User: The target is a VOC family protein from Staphylococcaceae.

Target sequence: MKVTNLRLLTNNYQTMFHFYNDKLKLECMYGDLDSNYADFKFGDIYLSLFNKKAMMSVLNFKENDEFKNFQQAIIIKVDDLHATYDYVSKITNIITKPTERIEWGINCFHIVDPDENILEFYTDI

Starting nanobody, numbered sequentially along its chain: QLQLVESGGGLVQAGGSMRLSCAASRNTYGSVVGWHRQAPGKQRELVAKIIFDFPSYADSVKGRFTISRDNTKNTVYLQMNSLKVEDTAVYYCAAYNGYSRRTYWGQGTQVTVSS

Here is the predicted structure of the unmutated complex.
């Protein structure tokens, strides 16, 4: 398995973009101040800025659940999603079951760790 | 693979209107979808883009162009009003997917604005 993205979840996209692009001067691979999504090169992974409400919708959390303090998702590509799911489902609760997200070309499922960091396990369709 | 097909281009008089369509082979709602244009002898430039329901525009087209989407048809539109001769270009649809780290491009549609 391989971490592909550290996805930072924000309601303050422009401020976050300015920080990483203009202040910290990371290499922007995609996005701009107005794109509401960005990818920055960060070693072998991308540091991504993503809308928090959009991520909560992916997790099927209602808008009221935005009180939960989710600040990031760790995005992990696996070779065999079914085998990974079978193992992970035995050790912790599943937030979302394996679901094809055709709009993104992936199959994925989600958990949270004991400190409420989101983990997304995915494979290409 | 994601495929994008532009349509709706053609000849129009200055001051006129035209709507471009970008039909995607699958849903692109979670991707950044945009319109770029390339005039003869110039570099390709971003015109408008949309992610989810958040559009943005280049300064040169603000107030004249509107980007929108119909997710039931996997189509993104560019409504172009108050067209100027300088809007003459090949217009390209593009979609960026952060999982593939790839931008997918259509083949383009010609827009010609005559005075």
């Amino acid at each position: 398995m391989k971490v592909t993205n550290l996805r930072l979840l924000t309601n303050n996209y422009q401020t976050m973009f300015h920080f990483y692009n203009d202040k910290l001067k990371l290499e922007c691979m995609y996005g701009d101040l107005d794109s509401n999504y960005a990818d920055f090169k960060f070693g072998d992974i991308y540091l991504s800025l993503f809308n928090k409400k959009a991520m909560m919708s992916v997790l099927n959390f209602k808008e009221n659940d935005e009180f939960k303090n989710f600040q990031q998702a760790i995005i992990i590509k696996v070779d065999d999603l079914h085998a990974t799911y079978d193992y992970v489902s035995k050790i912790t609760n599943i937030i979302t079951k394996p679901t094809e997200r055709i709009e993104w070309g992936i199959n994925c499922f989600h958990i949270v760790d004991p400190d409420e960091n989101i983990l997304e396990f995915y494979t290409d369709i | 693979q994601l495929q994008l097909v532009e349509s709706g281009g053609g000849l129009v008089q200055a001051g006129g209107s035209m709507r471009l369509s970008c039909a995607a082979s699958r849903n692109t709602y979670g991707s950044v979808v945009g319109w770029h244009r390339q005039a003869p002898g110039k570099q390709r430039e971003l015109v408008a883009k949309i992610i989810f329901d958040f559009p943005s525009y280049a300064d040169s087209v603000k107030g004249r162009f509107t980007i929108s989407r119909d997710n039931t048809k996997n189509t993104v539109y560019l409504q172009m009003n108050s067209l100027k001769v300088e809007d003459t270009a090949v217009y390209y649809c593009a979609a960026y997917n952060g999982y593939s780290r790839r931008t997918y491009w259509g083949q383009g549609t010609q827009v010609t604005v005559s005075s």

Every structure and every effect on binding here comes from computation, not experiment.

If R101L were the only change to the starting binder, would predicted binding remain the same?

Model: No, it is predicted to decrease. R101, in CDR3, hydrogen-bonds to the backbone of target T4 and rests against target Y46. Leucine's side chain cannot donate that bond, which may explain the loss, though the variant cannot be placed reliably on the target.

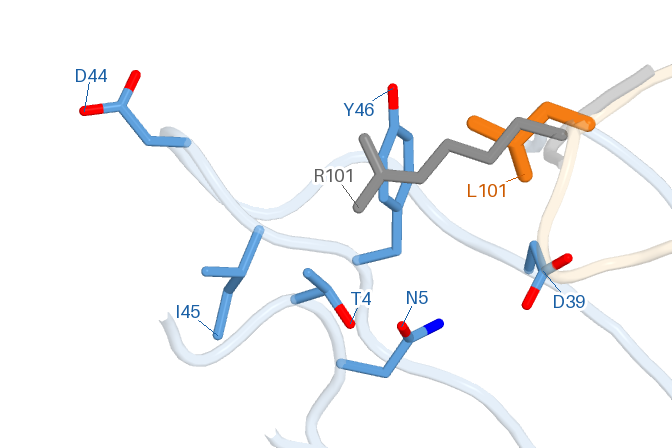
R101L near target T4, D39 and Y46, with the old side chain in gray, the new one in orange and target residues in blue. Only one of the repeated predictions is pictured each time, with dashes for its possible hydrogen bonds; a bond that most other predictions lack is treated as absent in the text.

User: Give a verdict on Y99H: tighter, looser, or the same predicted binding?

Model: Much looser, by prediction. Y99 in CDR3 hydrogen-bonds to target R7 and E120 while nestling among target W104, I106 and Y122. Histidine's contacts are uncertain, but its smaller ring probably cannot both fill that space and reach the charged partners.

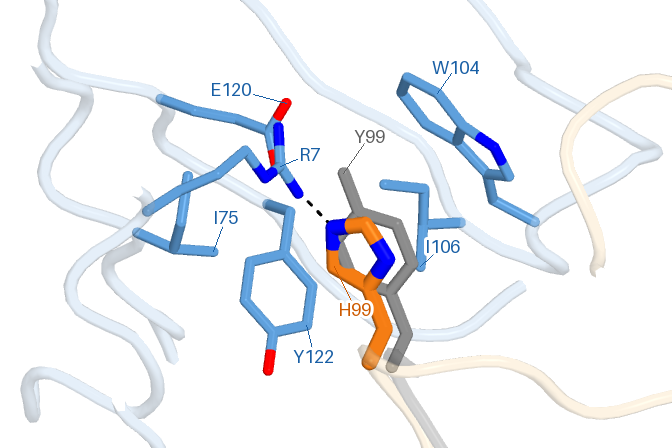
Y99H among target R7, W104, I106, E120 and Y122.

User: My colleague expects F52Y to bind more poorly than the best design so far. Is that true?

Model: No, predicted binding is comparable. Either ring at this CDR2 position lies against target F50 and A54. Tyrosine also reaches target V58, and binder I51 picks up target F50, but these additions bring no clear benefit.

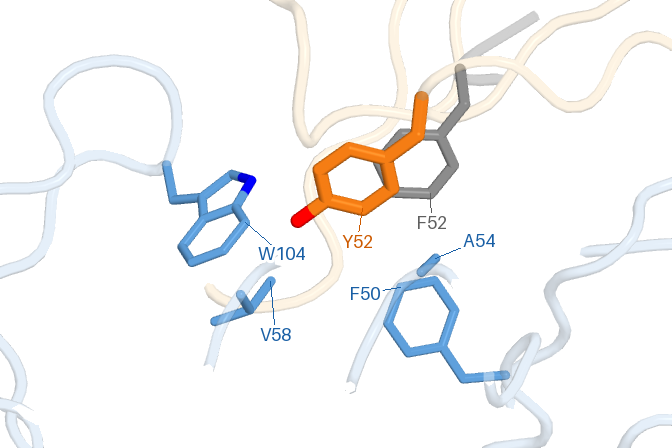
F52Y beside target F50, A54 and V58.

User: Is the N27T variant predicted to bind more strongly?

Model: No, it appears comparable. N27 in CDR1 touches target E103. Threonine, also small and polar, keeps that contact and adds target I102, to little effect.

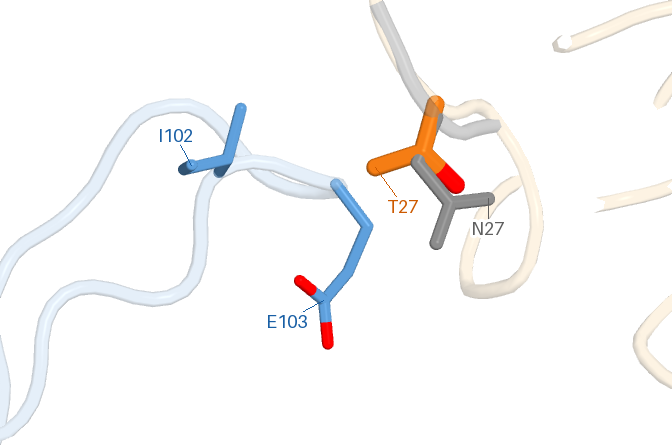
N27T next to target I102 and E103.

User: Imagine a binder that differs from the best design so far only by Y96R. How would its affinity compare?

Model: Its predicted affinity is far lower. Y96 in CDR3 sets its ring against target Y30 and Y37 and hydrogen-bonds to target D39. Arginine might seem a good partner for that aspartate, but no dependable binding mode emerges. A flexible, charged chain is probably a poor substitute for a ring between aromatic neighbors.

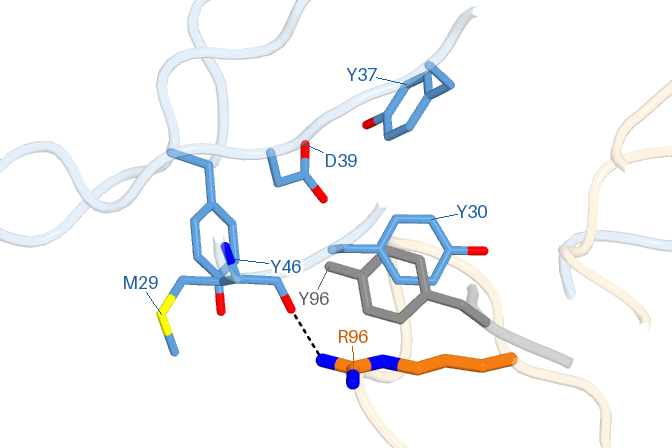
Y96R near target Y30, Y37 and D39.

User: With N27I as the only difference, would binding stay the same?

Model: Yes, it is predicted to stay about the same. Isoleucine touches target E103 just as asparagine does. Since threonine is also tolerated, polarity seems to matter little here.

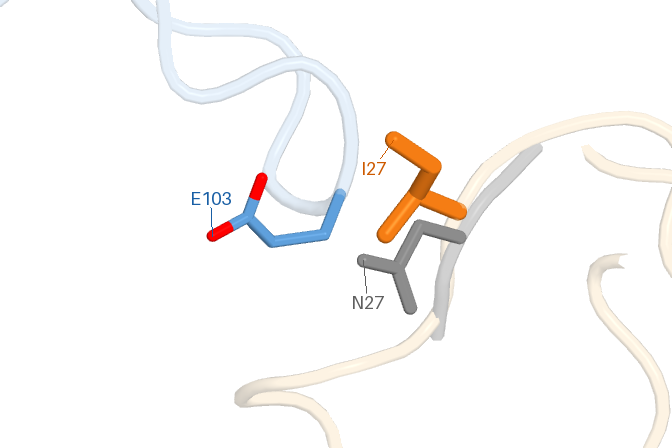
N27I beside target E103.

User: Tighter, looser, or the same for R101T?

Model: Much looser, according to the prediction. Threonine is probably too short to reproduce arginine's bond to the target T4 backbone or its contact with target Y46. The modelled complex is too uncertain to show what it does instead.

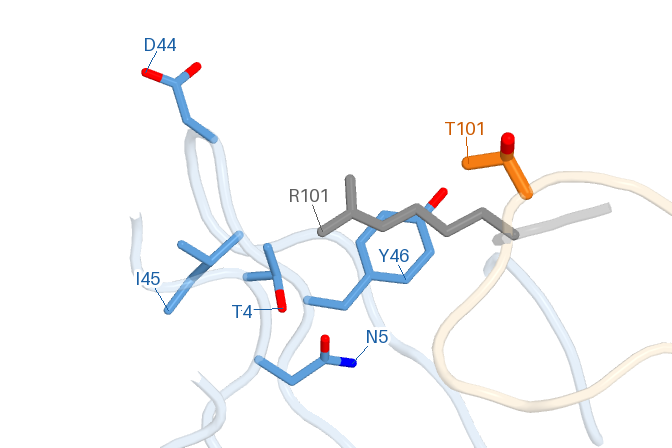
R101T laid onto the earlier design's pose, near target T4, N5 and Y46.

User: Is my colleague right that R101Y binds more poorly than the best design so far?

Model: Yes, it is predicted to bind far more poorly, with no trustworthy placement on the target. Tyrosine could in principle stack against target Y46, yet it fails to replace arginine, as do leucine and threonine. This suggests that the site favors a long, positively charged hydrogen-bond donor over bulk alone.

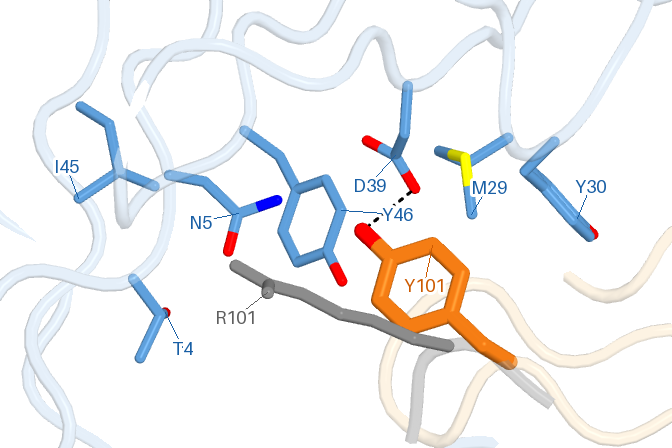
R101Y near target T4, D39 and Y46.

User: Is Y96G predicted to strengthen binding?

Model: No, it appears to weaken it greatly. Glycine removes the side chain that meets target Y30, Y37 and D39, and it may also make CDR3 floppier. How this variant would sit on the target is unresolved.

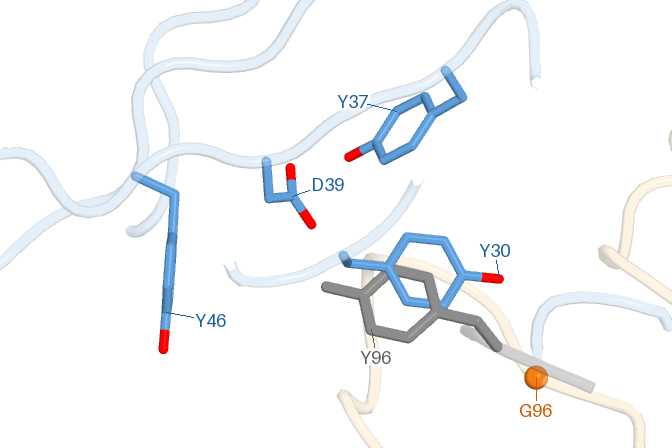
Y96G with target Y30, Y37, D39 and Y46.

User: Suppose the only mutation is N97D. How would affinity compare?

Model: The computed affinity is lower. N97 in CDR3 hydrogen-bonds to the backbone of target W104. Aspartate has a similar shape but trades the amide donor for a negative charge. Either difference could be responsible, and the structure is too uncertain to separate them.

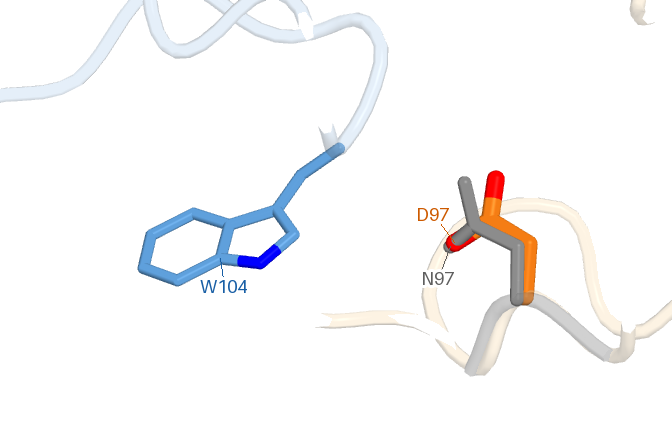
N97D beside target W104.

User: If F52A were the only difference, would binding remain the same?

Model: No, it is predicted to increase greatly, making this the best design so far. Alanine keeps contact with target A54 and gives up target F50, which binder I51 now meets in place of target Y37. Binder Y29 gains a hydrogen bond to target S57 and a contact with V58, while binder N27 leaves target E103 and binder Y96 no longer presses against target D39.

A bulky ring at position 52, whether phenylalanine or tyrosine, may keep the neighboring loops from settling onto the target.

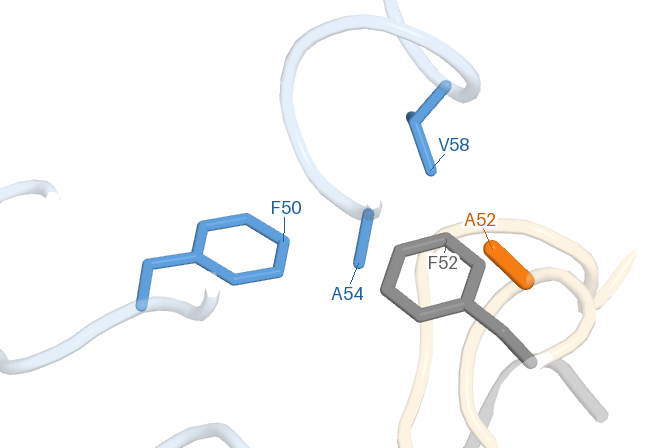
F52A near target F50, A54 and V58.

User: With F52A carried forward, what is the verdict on Y99N?

Model: Looser predicted binding. Asparagine retains the hydrogen bonds to target R7 and E120 and the contacts with I106 and Y122, but loses target W104. Binder N97 also loses its bond to the W104 backbone, and binder R101 trades its links to target N5 and D39 for a bond to the T4 backbone. Together with the histidine result, this suggests that polar bonds need the support of tyrosine's larger ring.

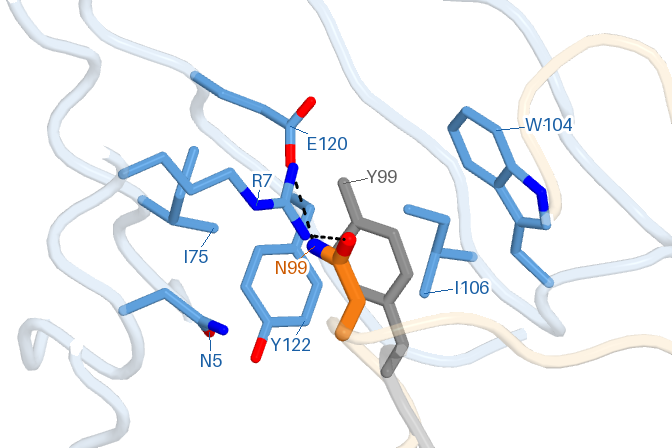
Y99N among target R7, W104, I106, E120 and Y122.

User: My colleague thinks G98L binds more poorly than the best design so far. What is your opinion?

Model: It is predicted to bind more strongly, and it becomes the best design so far. G98 in CDR3 only grazes target Y37 and D39, whereas leucine fits against target Y37 and F50, plausibly filling a hydrophobic gap. Binder Y99 also sits more snugly against target R7 and E120, although binder R101 loses its salt bridge to target D39.

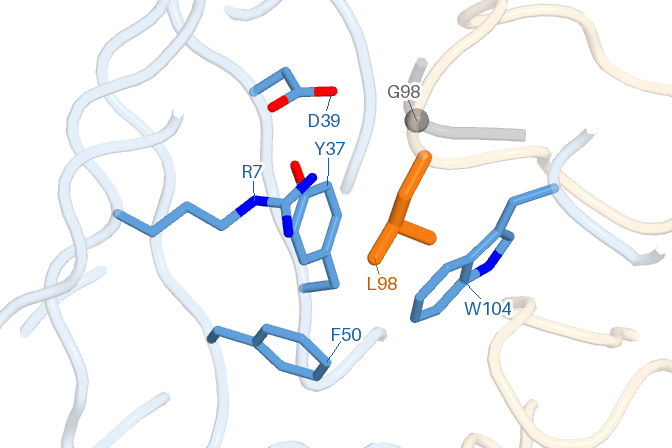
G98L near target Y37, D39 and F50.

User: On top of F52A/G98L, is Y96F predicted to bind more strongly?

Model: No, it appears comparable, so tyrosine stays. Phenylalanine loses the hydrogen bond to target D39 but keeps the ring contacts with target Y30 and Y37, and binder R101 gains a bond to target Y46. The ring seems to matter more than the hydroxyl.

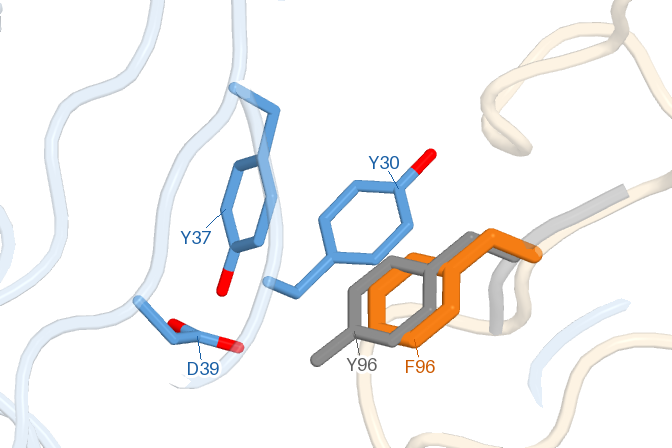
Y96F beside target Y30, Y37 and D39.

User: Picture the best design so far with V32E added. How would its affinity compare?

Model: Its predicted affinity is higher, so V32E is carried forward. V32 in CDR1 simply touches target Y30. Glutamate keeps that contact, meets target S35, and hydrogen-bonds to target Y30 and the N36 backbone. Binder K49 gains bonds to target Y30 and S35, and the binder's framework L46 reaches target D34.

This polar network along the target loop apparently outweighs the losses: binder Y29 and A52 ease away from target S57 and A54 respectively, and binder N97 loses its bond to the target W104 backbone.

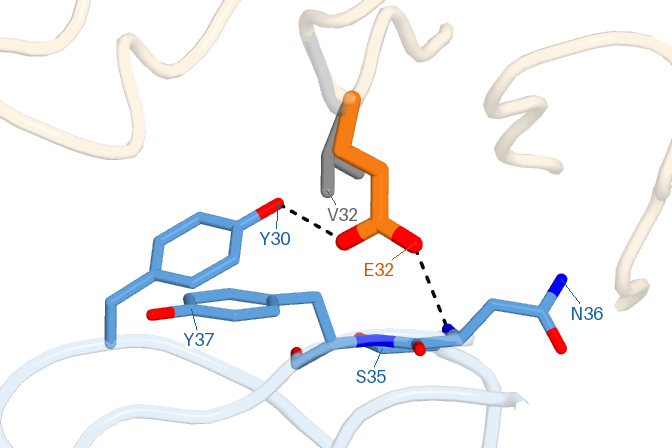
V32E with target Y30, S35, N36 and Y37.

User: Would adding only F54S to V32E/F52A/G98L leave binding the same?

Model: Yes, predicted binding is about the same. F54 in CDR2 leans on target K53 and A54 and bonds to target N36 through its own backbone. Serine loses the ring contacts but keeps that bond, and binder A52 regains target A54. The ring therefore looks dispensable.

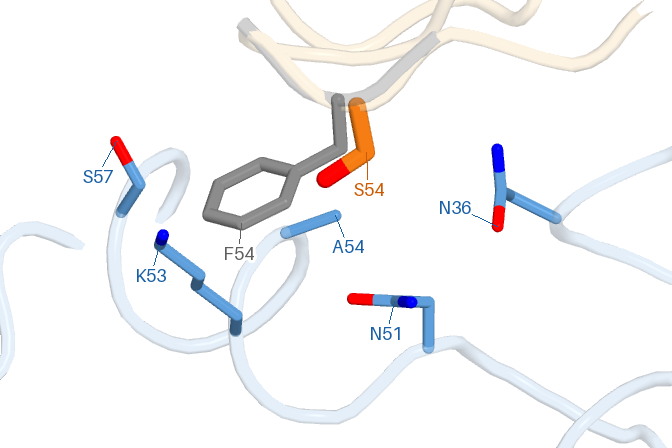
F54S near target N36, K53 and A54.

User: And F54Y: tighter, looser, or the same?

Model: About the same in the prediction, so phenylalanine stays. Tyrosine preserves the backbone bond to target N36 and the contacts with target K53 and A54, and binder A52 again touches target A54. The added hydroxyl finds no hydrogen-bond partner on the target.

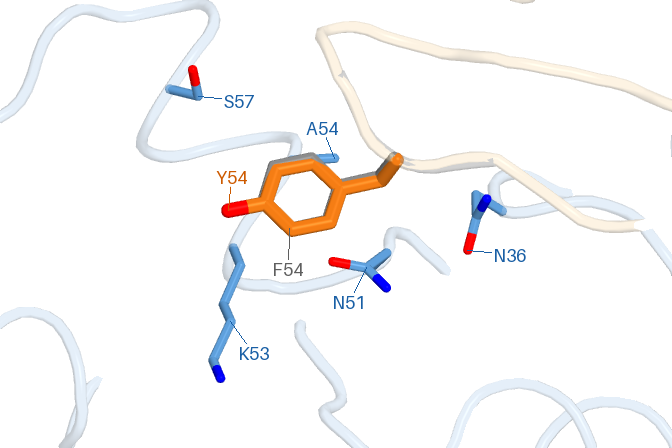
F54Y near target N36, K53 and A54.

User: My colleague expects Y96G to weaken binding when made in V32E/F52A/G98L. Is that so?

Model: Yes, predicted binding is weaker. Glycine only brushes target Y30 and loses target Y37 and D39. Binder E32 and K49 also lose their hold on target Y30, suggesting that the ring supports the polar network there. New contacts from binder I51 to target V58, and from binder N97 and L98 to target W104, do not make up for it.

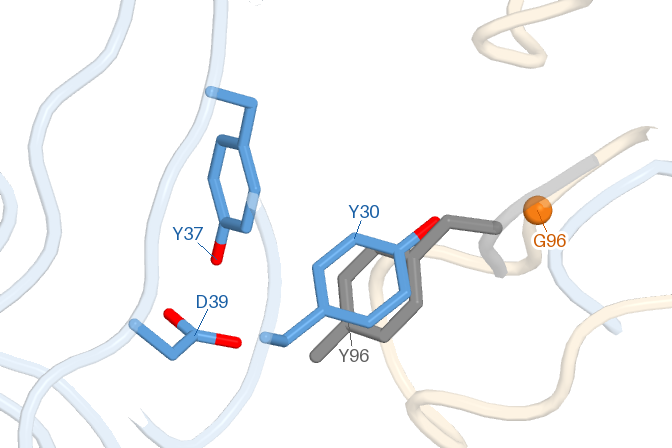
Y96G beside target Y30, Y37 and D39.

User: Is the S31T variant predicted to bind more strongly?

Model: No, it appears comparable. Serine and threonine at this CDR1 position both make only glancing contact with target E103 and W104, so the extra methyl group probably has little to engage.

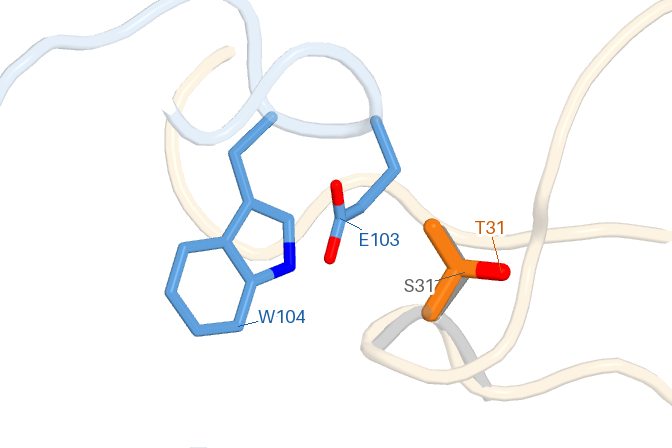
S31T near target E103 and W104.

User: Which design ranks best overall, and what does this target want from a binder?

Model: V32E/F52A/G98L ranks best, with a confidently modelled interface and far stronger predicted binding than the start.

Its sequence: QLQLVESGGGLVQAGGSMRLSCAASRNTYGSEVGWHRQAPGKQRELVAKIIADFPSYADSVKGRFTISRDNTKNTVYLQMNSLKVEDTAVYYCAAYNLYSRRTYWGQGTQVTVSS

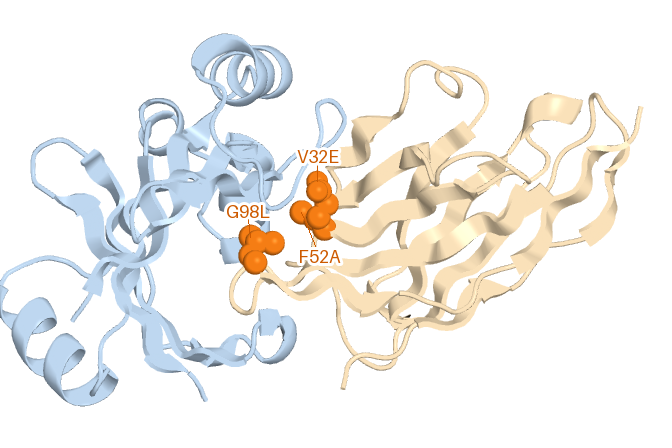
The whole final complex, with the target in pale blue, the binder in pale orange and the V32E/F52A/G98L side chains as orange spheres.

The predictions favor a CDR3 that meets the target's aromatic residues with rings and hydrophobic bulk: tyrosine or phenylalanine at binder position 96 against target Y30 and Y37, leucine at 98 against target Y37 and F50, and tyrosine at 99, which lies against target W104 while bonding to R7 and E120. They also favor asparagine at 97, by the target backbone around E103 and W104, and arginine at 101, beside target Y46.

Outside CDR3, they favor glutamate at binder position 32, working with binder K49 on the target loop from Y30 to N36, and a small residue at 52, which appears to let binder Y29 and I51 engage. Binder positions 27, 31 and 54 tolerate the mutations tried. The changes they disfavor are a bulky ring at 52, loss of the ring at 96, aspartate at 97, smaller polar residues at 99, and uncharged replacements for R101.